# A nanobody interface with an AraC-like DNA-binding protein

The target was an AraC-like DNA-binding protein, and the sequence used may represent just one of its domains. The binder was a nanobody of 113 residues.

Target sequence: MPSWSIYLTPSATERQLGLCCLGAGEKENSPAHTPERALGCHALVWVSEGRGHLLYGPDRVLHEVRAPAMLTLRAGVVHSHRPETRWRQAWTLFGGPATEALASLGHLDPDRPVCRYSDPRSVDRAFTRLLRVCTTHNAVQTAAALFDLIAQAAPPLSDEVTTQLADLACTPMSVRGYANELGLTVEELREAVRGVTGSTPHELILTTRLSKAKVLLAEEDLPVAAIARRVGYDDPAYFTRLFTARVGMSPTSFRQSGHTTEPVRQARPSR

Starting nanobody sequence: QVQLQESGGGLVQPGGSLRLSCAASGTDIELSDMGWYRQAPGKERELVASIISLDEKFYAESVEGRFTISRDNVKNTLYLQMNSLKPEDTAMYYCRDFLEGSWGQGTQVTVSS

Predicted starting complex, target first:
Amino acid sequence: MPSWSIYLTPSATERQLGLCCLGAGEKENSPAHTPERALGCHALVWVSEGRGHLLYGPDRVLHEVRAPAMLTLRAGVVHSHRPETRWRQAWTLFGGPATEALASLGHLDPDRPVCRYSDPRSVDRAFTRLLRVCTTHNAVQTAAALFDLIAQAAPPLSDEVTTQLADLACTPMSVRGYANELGLTVEELREAVRGVTGSTPHELILTTRLSKAKVLLAEEDLPVAAIARRVGYDDPAYFTRLFTARVGMSPTSFRQSGHTTEPVRQARPSR
Amino acid sequence: QVQLQESGGGLVQPGGSLRLSCAASGTDIELSDMGWYRQAPGKERELVASIISLDEKFYAESVEGRFTISRDNVKNTLYLQMNSLKPEDTAMYYCRDFLEGSWGQGTQVTVSS
């Protein structure tokens, strides 16, 4: 595989996309350590073949690397590649204000600079797409490919629990009740939800109930009290206060604004 | 399995104060939406105050500035501090877990001279 690289200089307008690619490429490393350094931007390194270690952070902790693995190198953090065999890798350099939001939402975890994959196919496809589109000078497609790569790099097992919790969210239970229904402790449920959403099970339940309430308000003629019960509340006064606090308008106002202003030729949202 | 036990009610003169407590078991009040209702004789239950995630608080207009909802996550206990009590505050007061829908048994507050 020939080594290659591209370096990009985003315009001020392109940086306003929130996430921009600063460079990308492919290379093979011989089994030699790199000097300790810190980057001025973030990097993702997809190690598709090889093994070794990553020296990472101010405490210079050694993290095992066994391909297929993703290395997340945060801006300003000291690191050194420590291959014990030839590494085959793809890399991208990126920046933008969205990186802090992604970290807060459980992506680009600074405490997990090395992530392994039992099934690397989605990550490999996402990286391959990024490498292809970054040479086209299409900043929007390159930013979209970079967002997708970061999304695909997330650990896949945590999605199942959040999906299951969302499916149960409209049935009234305590968080302990939901955990029991899913065969988890409360702490296991907390960790699974935090890993995917960056938030709590309570917040996921709340936002799911409100999302389903919005659909019912937009698409059904049900009274607000009936909608409240369908999403897990038998007190319409409380539901109305909660909805207003979180959505910014009452359920009645939401129905009137969304229902009466929908263009005739728009398709209705999928159920 | 969720159990809510209210206490702290009683007889008080107008202008007085009471602090209601709601001890919870089977739920973590930190991970839930909690509130206080009251029911005066011959009337329907009405929401008085609630506290939801990130300690967002709501109060009915009739009690705004006089009542304060709070919680102690270590004791797993919800509170309602009631100041400047009026005869129209006379009611049975109930604690509620909104996420699961449970009610407590209630504690009586009577404001009379």
């Amino acid at each position: 595989m020939p080594s290659w690289s591209i370096y990009l200089t985003p315009s001020a307008t392109e940086r306003q996309l929130g996430l921009c690619c600063l460079g990308a490429g492919e290379k093979e490393n011989s089994p030699a350590h790199t000097p300790e350094r810190a980057l001025g931007c973030h990097a993702l390194v997809w190690v598709s073949e090889g093994r070794g270690h990553l020296l990472y952070g101010p405490d210079r902790v050694l993290h095992e690397v066994r391909a297929p693995a993703m290395l997340t190198l945060r801006a300003g953090v000291v690191h050194s590649h420590r291959p014990e065999t030839r590494w085959r890798q793809a890399w991208t350099l990126f920046g933008g204000p969205a990186t802090e939001a992604l970290a807060s939402l459980g992506h680009l975890d600074p405490d997990r600079p090395v992530c392994r994959y039992s099934d690397p196919r989605s990550v490999d496809r996402a990286f391959t797409r990024l490498l292809r589109v970054c040479t086209t000078h299409n900043a929007v497609q390159t930013a979209a490919a970079l967002f997708d790569l970061i999304a695909q790099a997330a650990p896949p097992l945590s999605d199942e629990v959040t999906t299951q919790l969302a499916d149960l969210a409209c049935t009234p239970m305590s968080v302990r009740g939901y955990a029991n229904e899913l065969g988890l402790t409360v702490e296991e449920l907390r960790e699974a939800v935090r890993g995917v959403t960056g938030s709590t099970p309570h917040e996921l339940i709340l936002t799911t109930r409100l999302s389903k309430a919005k659909v019912l308000l937009a698409e059904e003629d049900l009274p607000v009290a009936a909608i409240a019960r369908r999403v897990g509340y038998d007190d319409p006064a409380y539901f109305t206060r909660l909805f207003t606090a979180r959505v910014g308008m009452s359920p009645t106002s939401f129905r009137q604004s969304g229902h009466t202003t929908e263009p005739v030729r728009q398709a209705r949202p999928s159920r | 399995q969720v159990q809510l036990q209210e206490s702290g009610g009683g007889l008080v003169q107008p202008g007085g104060s009471l602090r209601l407590s709601c001890a919870a078991s089977g739920t973590d009040i930190e991970l839930s939406d909690m509130g206080w209702y009251r029911q005066a004789p011959g009337k329907e239950r009405e929401l008085v105050a609630s506290i939801i995630s990130l300690d967002e608080k709501f109060y009915a207009e009739s009690v705004e500035g006089r009542f304060t909802i709070s919680r102690d996550n270590v004791k797993n206990t919800l509170y309602l501090q009631m100041n400047s009590l009026k005869p129209e505050d006379t009611a049975m007061y109930y604690c509620r877990d909104f996420l699961e829908g449970s009610w407590g048994q209630g504690t009586q507050v009577t404001v009379s001279s």

The site combined helical residues, including Val175, Arg176, Arg190, His202, Ile205, Arg209, Tyr238, Arg241 and Arg246, with two loop segments, Pro172 to Ser174 and Gly232 to Asp235. Numbering runs sequentially along each chain rather than by an antibody scheme, so all residues named here up to 113 are the nanobody's and all higher numbers are the target's.

All structures and binding outcomes below were computed by a model, not measured. Each variant was built on, and compared with, the best design up to that point, called the template.

## CDR1 and CDR2 at the target helices

The variant S32G/S50T changed two serines at the margin of the interface: Ser32 in CDR1 grazed the target's His202, and Ser50 in CDR2 grazed Tyr238. It ranked lower than the starting design, which remained the template. Gly32 stayed marginal, while Thr50 made fuller contact with Tyr238. Glycine may have loosened the loop, but the contacts did not explain the decline.

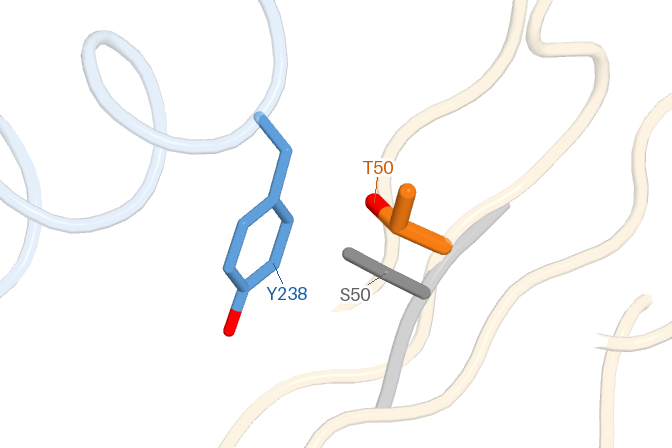
S50T is shown beside the target's Tyr238, with the old side chain in gray, the new one in orange and target residues in blue. In every panel, a dashed line is a polar contact in that particular model; some don't hold up in repeat predictions, and the text doesn't count them.

In CDR2, I52T/S53T replaced an isoleucine that rested against Tyr238 and a serine that hydrogen-bonded to Arg246. The pair was predicted to be tolerated, with no clear gain, and was not kept. Thr52 had no stable partner, and Thr53 lay against His202 instead of bonding to Arg246. Either the original contacts mattered little or the new one compensated for them.

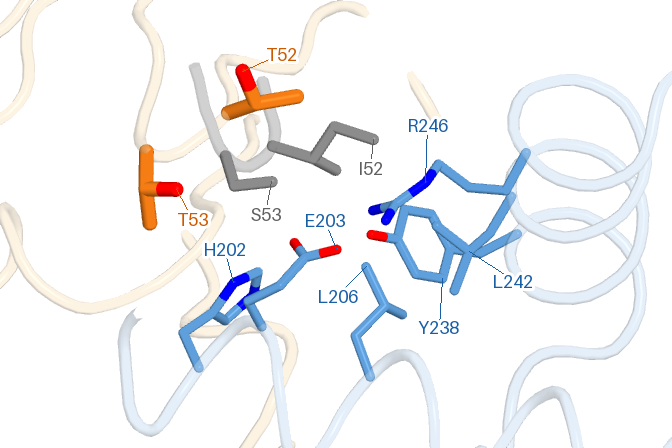
I52T and S53T are shown with target residues including His202, Tyr238 and Arg246.

Leu31 in CDR1 lay against Val175 and Arg190, and L31D exchanged it for an acid of similar shape. This mutation was computed to be favorable and entered the template. Asp31 preserved the contact with Val175 and formed a salt bridge with Arg190. The gain probably came from answering the arginine's positive charge, which leucine could not do.

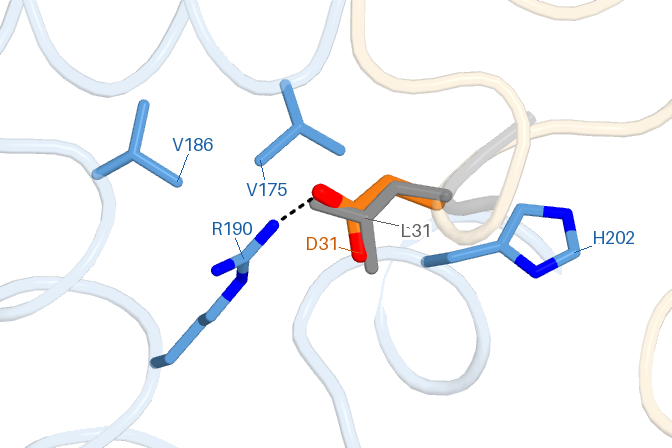
L31D is shown among the target's Val175, Val186, Arg190 and His202.

D31N/S50A turned that salt-bridging aspartate into a neutral amide and removed the hydroxyl of Ser50, at the edge of Tyr238. The variant ranked lower and was set aside. Asn31 still touched Val175 but had no salt bridge, Ala50 remained peripheral, and the nanobody's Leu54 gained a contact with His202. Loss of charge at position 31 would fit the preceding result, although a contribution from S50A could not be excluded.

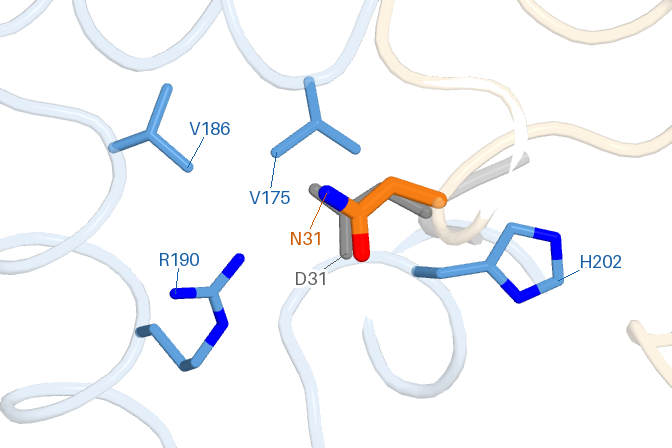
D31N is shown with the target's Val175, Val186, Arg190 and His202.

## The surface around His202

Two nanobody residues converged on the target's His202. Asp33 in CDR1 hydrogen-bonded to it and to Tyr238, while Leu99 in CDR3 nestled against it and Ile205 and made a backbone hydrogen bond to Arg209. Changing both, in D33Q/L99D, was predicted to be severely damaging, and the template was retained. The complex could not be modelled reliably, so no new contacts could be assigned. Removing a charge from a polar network and placing one against a nonpolar patch were both plausible causes.

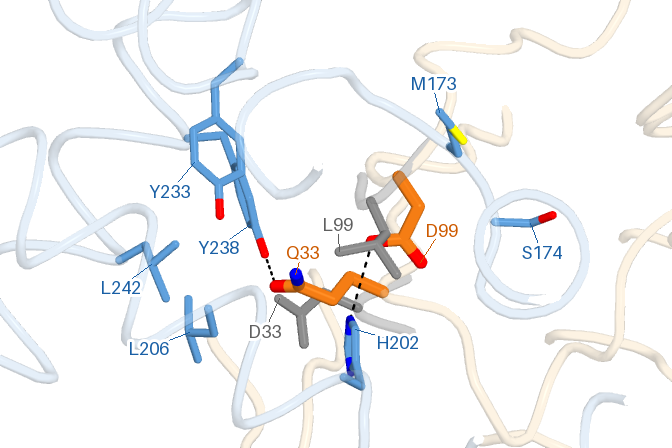
D33Q and L99D are shown with target residues including Met173, His202, Leu206 and Tyr238.

L99R altered only the leucine beside His202 and Ile205, substituting a long, basic side chain. It ranked far lower and was discarded. Again the position of the nanobody was too uncertain to interpret. A charged group was probably ill suited to this partly hydrophobic surface, and the nearby Arg209 may also have repelled a positive one.

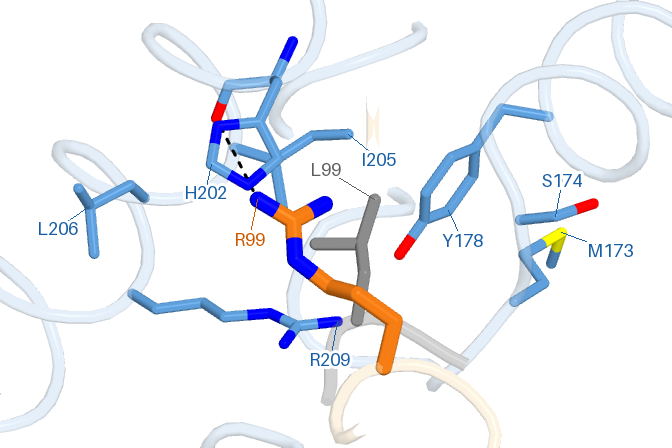
L99R is shown with target residues including His202, Ile205, Leu206 and Arg209.

With D33N, the aspartate bonded to His202 and Tyr238 kept its size but lost its charge. The mutation was computed to be strongly unfavorable and was not adopted. Asn33 still hydrogen-bonded to Tyr238 and touched His202, though its bond to the histidine now involved backbone. Elsewhere, the salt bridges from Asp28 to Arg176 and from Glu30 to Arg190 disappeared, as did the packing of Tyr37 on Asp235. Glu56 instead reached Arg268, and Leu99 met Tyr178. Such scattered changes suggested that the carboxylate helped to hold the whole nanobody in register.

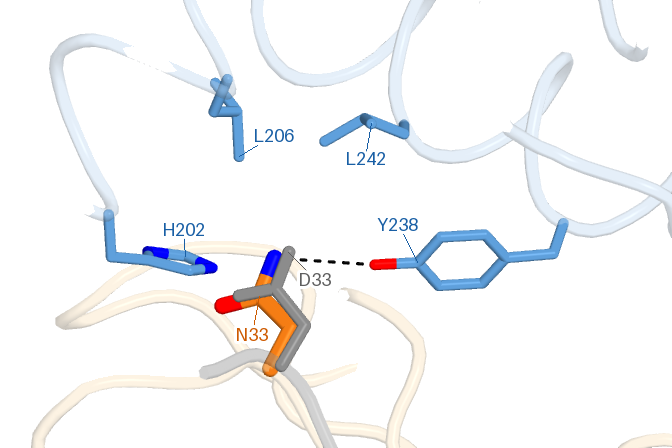
D33N is shown with the target's His202, Leu206, Tyr238 and Leu242.

## The target loops and neighboring helices

E100S/G101Q modified adjacent CDR3 residues: Glu100 lay against Met173 and Ser174, whereas Gly101 had no lasting contact with the target. The combination was predicted to be advantageous and became the template. Ser100 kept the contact with Met173. Gln101 extended across Pro172, Tyr233 and Asp234 and hydrogen-bonded to the backbone of Asp234, while Gly26 in CDR1 gained a backbone hydrogen bond to Ser174. Glutamine may have helped by filling unused space between the two target loops, but its effect was not separated from the removal of the glutamate.

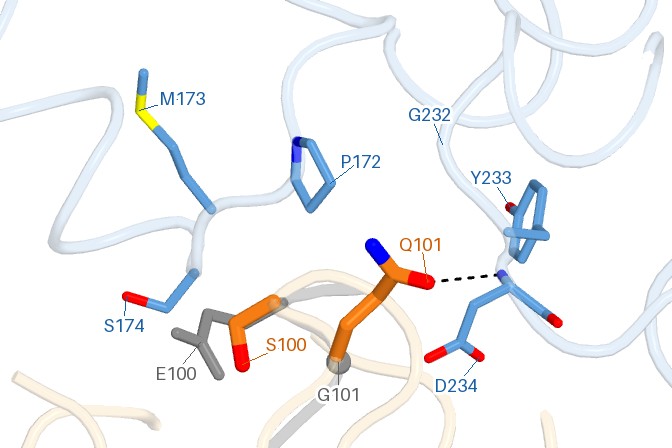
E100S and G101Q are shown beside the target segments Pro172 to Ser174 and Gly232 to Asp234.

S32Y/S53Y placed aromatic rings where one serine had skimmed His202 and another had hydrogen-bonded to Arg246. The variant fell far below the template in rank and was dropped. Tyr32 contacted Val175 and His202 and bonded to the Val175 backbone, and Tyr53 leaned on Arg246 without the former hydrogen bond. Around them, Gly26 switched from Ser174 to Arg176, Asp31 moved from Val175 to His202, Val2 met Ser174, and the salt bridge between Asp28 and Arg176 was lost. The added bulk appeared to displace CDR1, at a cost the new contacts did not repay.

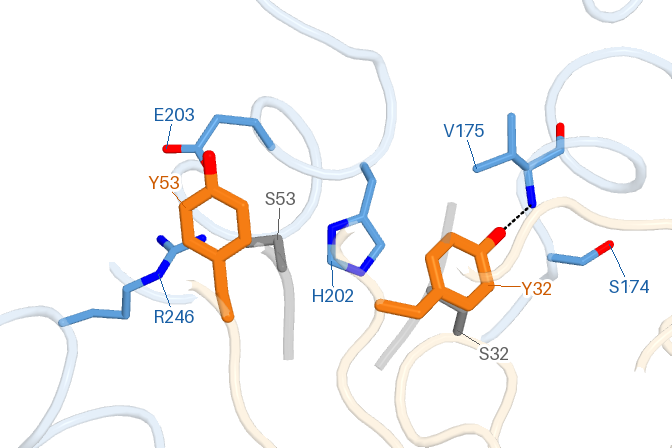
S32Y and S53Y are shown with target residues including Val175, His202 and Arg246.

L99S tested a small, uncharged side chain in place of the leucine that packed against His202 and Ile205 and bonded through its backbone to Met173 and Arg209. It was computed to be unfavorable, so leucine stayed. Of those contacts, Ser99 kept only the backbone bond to Met173. Hydrogen bonds from Gly26, Ser53 and Gln101 also vanished, although Asp33, Ile52 and Glu56 gained contacts with Tyr238, Leu242 and Arg246, respectively. The penalty was milder than with arginine, suggesting that losing hydrophobic packing was costly and that introducing a large charged group was more so.

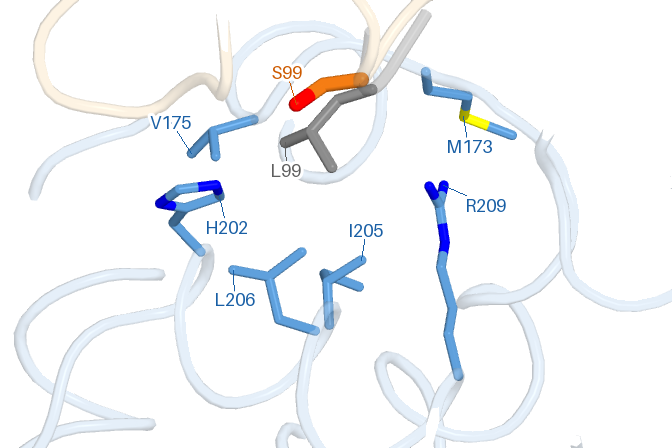
L99S is shown with target residues including Met173, His202, Ile205 and Arg209.

In the template, Ile52 only brushed Tyr238, Leu242 and Arg246, while Gln101 spanned Pro172, Tyr233 and Asp234. Their joint replacement, I52L/Q101Y, ranked lower and was not carried forward. Leu52 settled against Leu242, and Tyr101 added Gly232 to the glutamine's partners, hydrogen-bonding along the backbone from Gly232 to Asp234. Asp33, Leu47 and Glu56 also gained contacts, but the bonds from Gly26 to Ser174, Ser53 to Arg246 and Leu99 to Arg209 were lost. A richer local fit may thus have been bought at the expense of the wider interface.

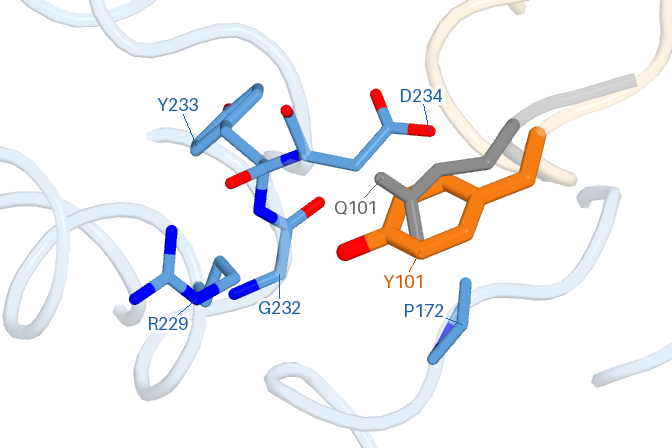
Q101Y is shown with the target's Pro172, Arg229, Gly232, Tyr233 and Asp234.

## Tyr238, Arg241 and the Ser174 edge

Phe58 in CDR2 lay against the target's Arg241, and F58W enlarged its ring. The predicted effect was neutral, leaving the template unchanged. Trp58 contacted the same arginine and nothing new. Aromatic faces generally pair well with arginine, and either ring apparently sufficed here.

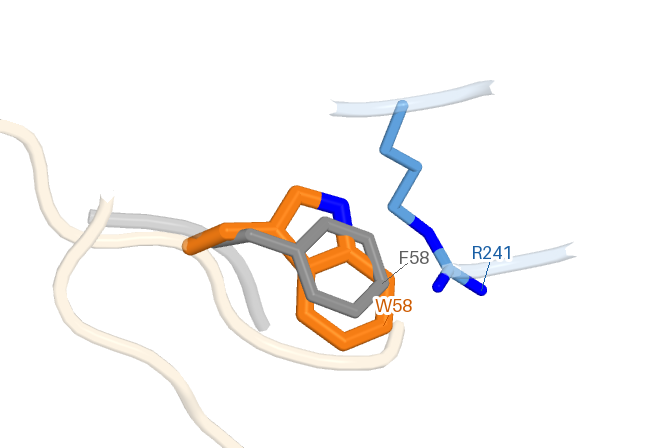
F58W is shown next to the target's Arg241.

F58M/F98G removed both the ring facing Arg241 and that of Phe98 in CDR3, which rested on Tyr238. This pair was predicted to be damaging and was rejected. Met58 reached both Arg241 and Tyr238, and Asp33 also packed against the tyrosine, but Gly98 had no stable contact and Leu99 lost its bond to Arg209. Glycine may have left a gap and made CDR3 more flexible, although the methionine could have shared in the loss.

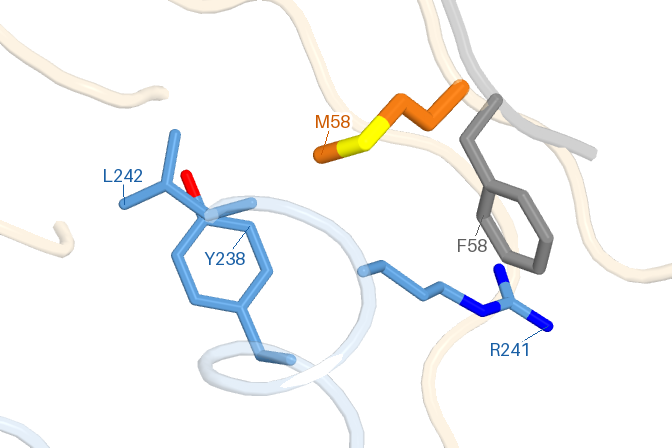
F58M is shown with the target's Tyr238, Arg241 and Leu242.

The same phenylalanines, against Arg241 and Tyr238, were changed in F58W/F98L. This variant ranked higher, and both mutations passed into the template. Trp58 and Leu98 kept their predecessors' partners. The framework residue Leu47 now also met Tyr238 and Gln101 reached Gly232, while Leu99 gave up its backbone bond to Met173. Because F58W alone had been neutral, the gain pointed to F98L, at least in the presence of tryptophan. Leucine perhaps allowed a closer fit around Tyr238 while keeping the hydrophobic contact that glycine lacked.

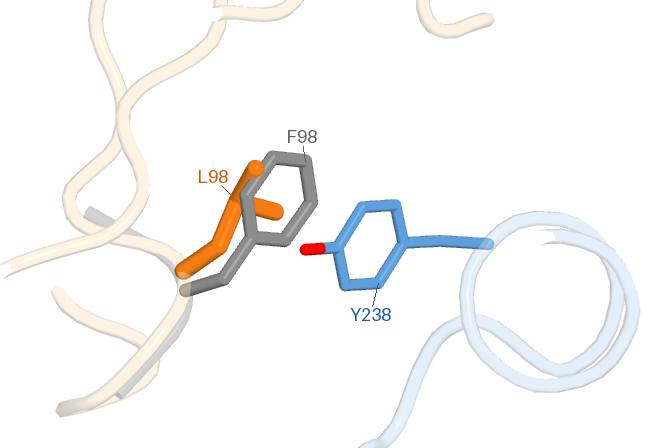
F98L is shown beside the target's Tyr238.

G26E/S100Q lengthened two residues near Ser174: Gly26, whose backbone hydrogen-bonded to it, and Ser100, which touched it and Met173. The result was computed to be unfavorable, and the template stood. Glu26 lost the hydrogen bond and only skimmed Ser174 and Arg176, whereas Gln100 kept the serine's partners. Glycine may have permitted a backbone shape that glutamate disfavored, but the two mutations were not tested separately.

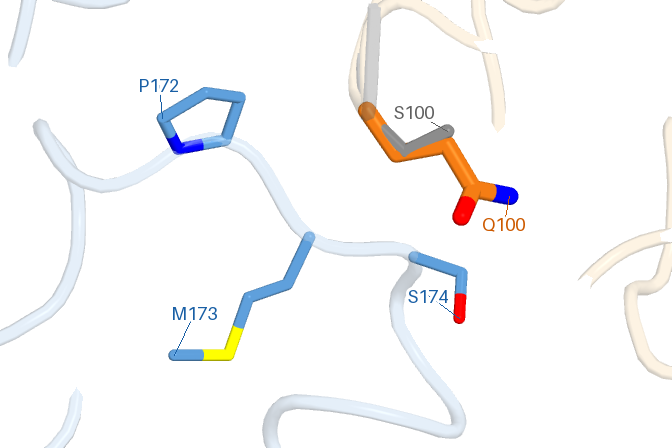
S100Q is shown with the target's Pro172, Met173 and Ser174.

## The resulting design and the target's preferences

The best design carried L31D/F58W/F98L/E100S/G101Q. It ranked far higher than the starting nanobody, and its interface was modelled with confidence.

Final nanobody sequence: QVQLQESGGGLVQPGGSLRLSCAASGTDIEDSDMGWYRQAPGKERELVASIISLDEKWYAESVEGRFTISRDNVKNTLYLQMNSLKPEDTAMYYCRDLLSQSWGQGTQVTVSS

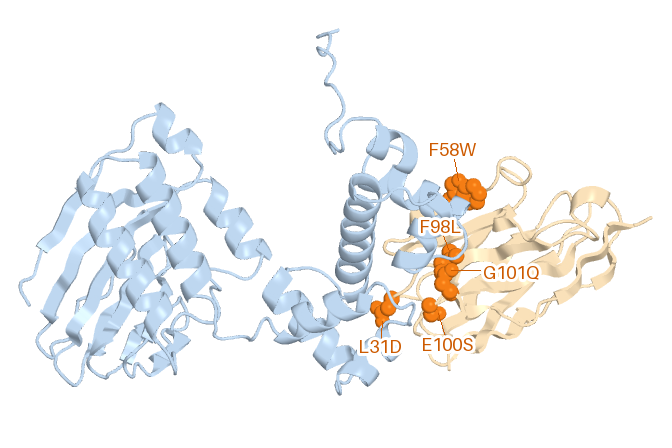
The whole final complex is shown with the target in pale blue, the nanobody in pale orange and the side chains that differ from the start as orange spheres.

The predictions favored an acidic CDR1. Asp33, bonded to His202 and Tyr238, could not be replaced even by asparagine, and aspartate at position 31 suited Arg190 better than leucine did. Asp28 and Glu30 supplied further salt bridges to Arg176 and Arg190. Arg96 and Tyr37 engaged the target's Asp234 and Asp235, although these four supporting residues were never varied.

In CDR3, the predictions favored leucine at position 99 against His202 and Ile205, leucine at 98 against Tyr238, and serine and glutamine together at 100 and 101 along the target loops. Either phenylalanine or tryptophan served at position 58 against Arg241. They argued against neutralizing Asp33, putting charged or small polar residues at 99, and crowding positions 32 and 53 with a pair of tyrosines. Glycine at 32 or 98 and glutamate at 26 were also doubtful choices, though each was tried only alongside another mutation. Above all, the predictions discouraged gaining local contacts at the cost of the surrounding salt bridges and backbone hydrogen bonds.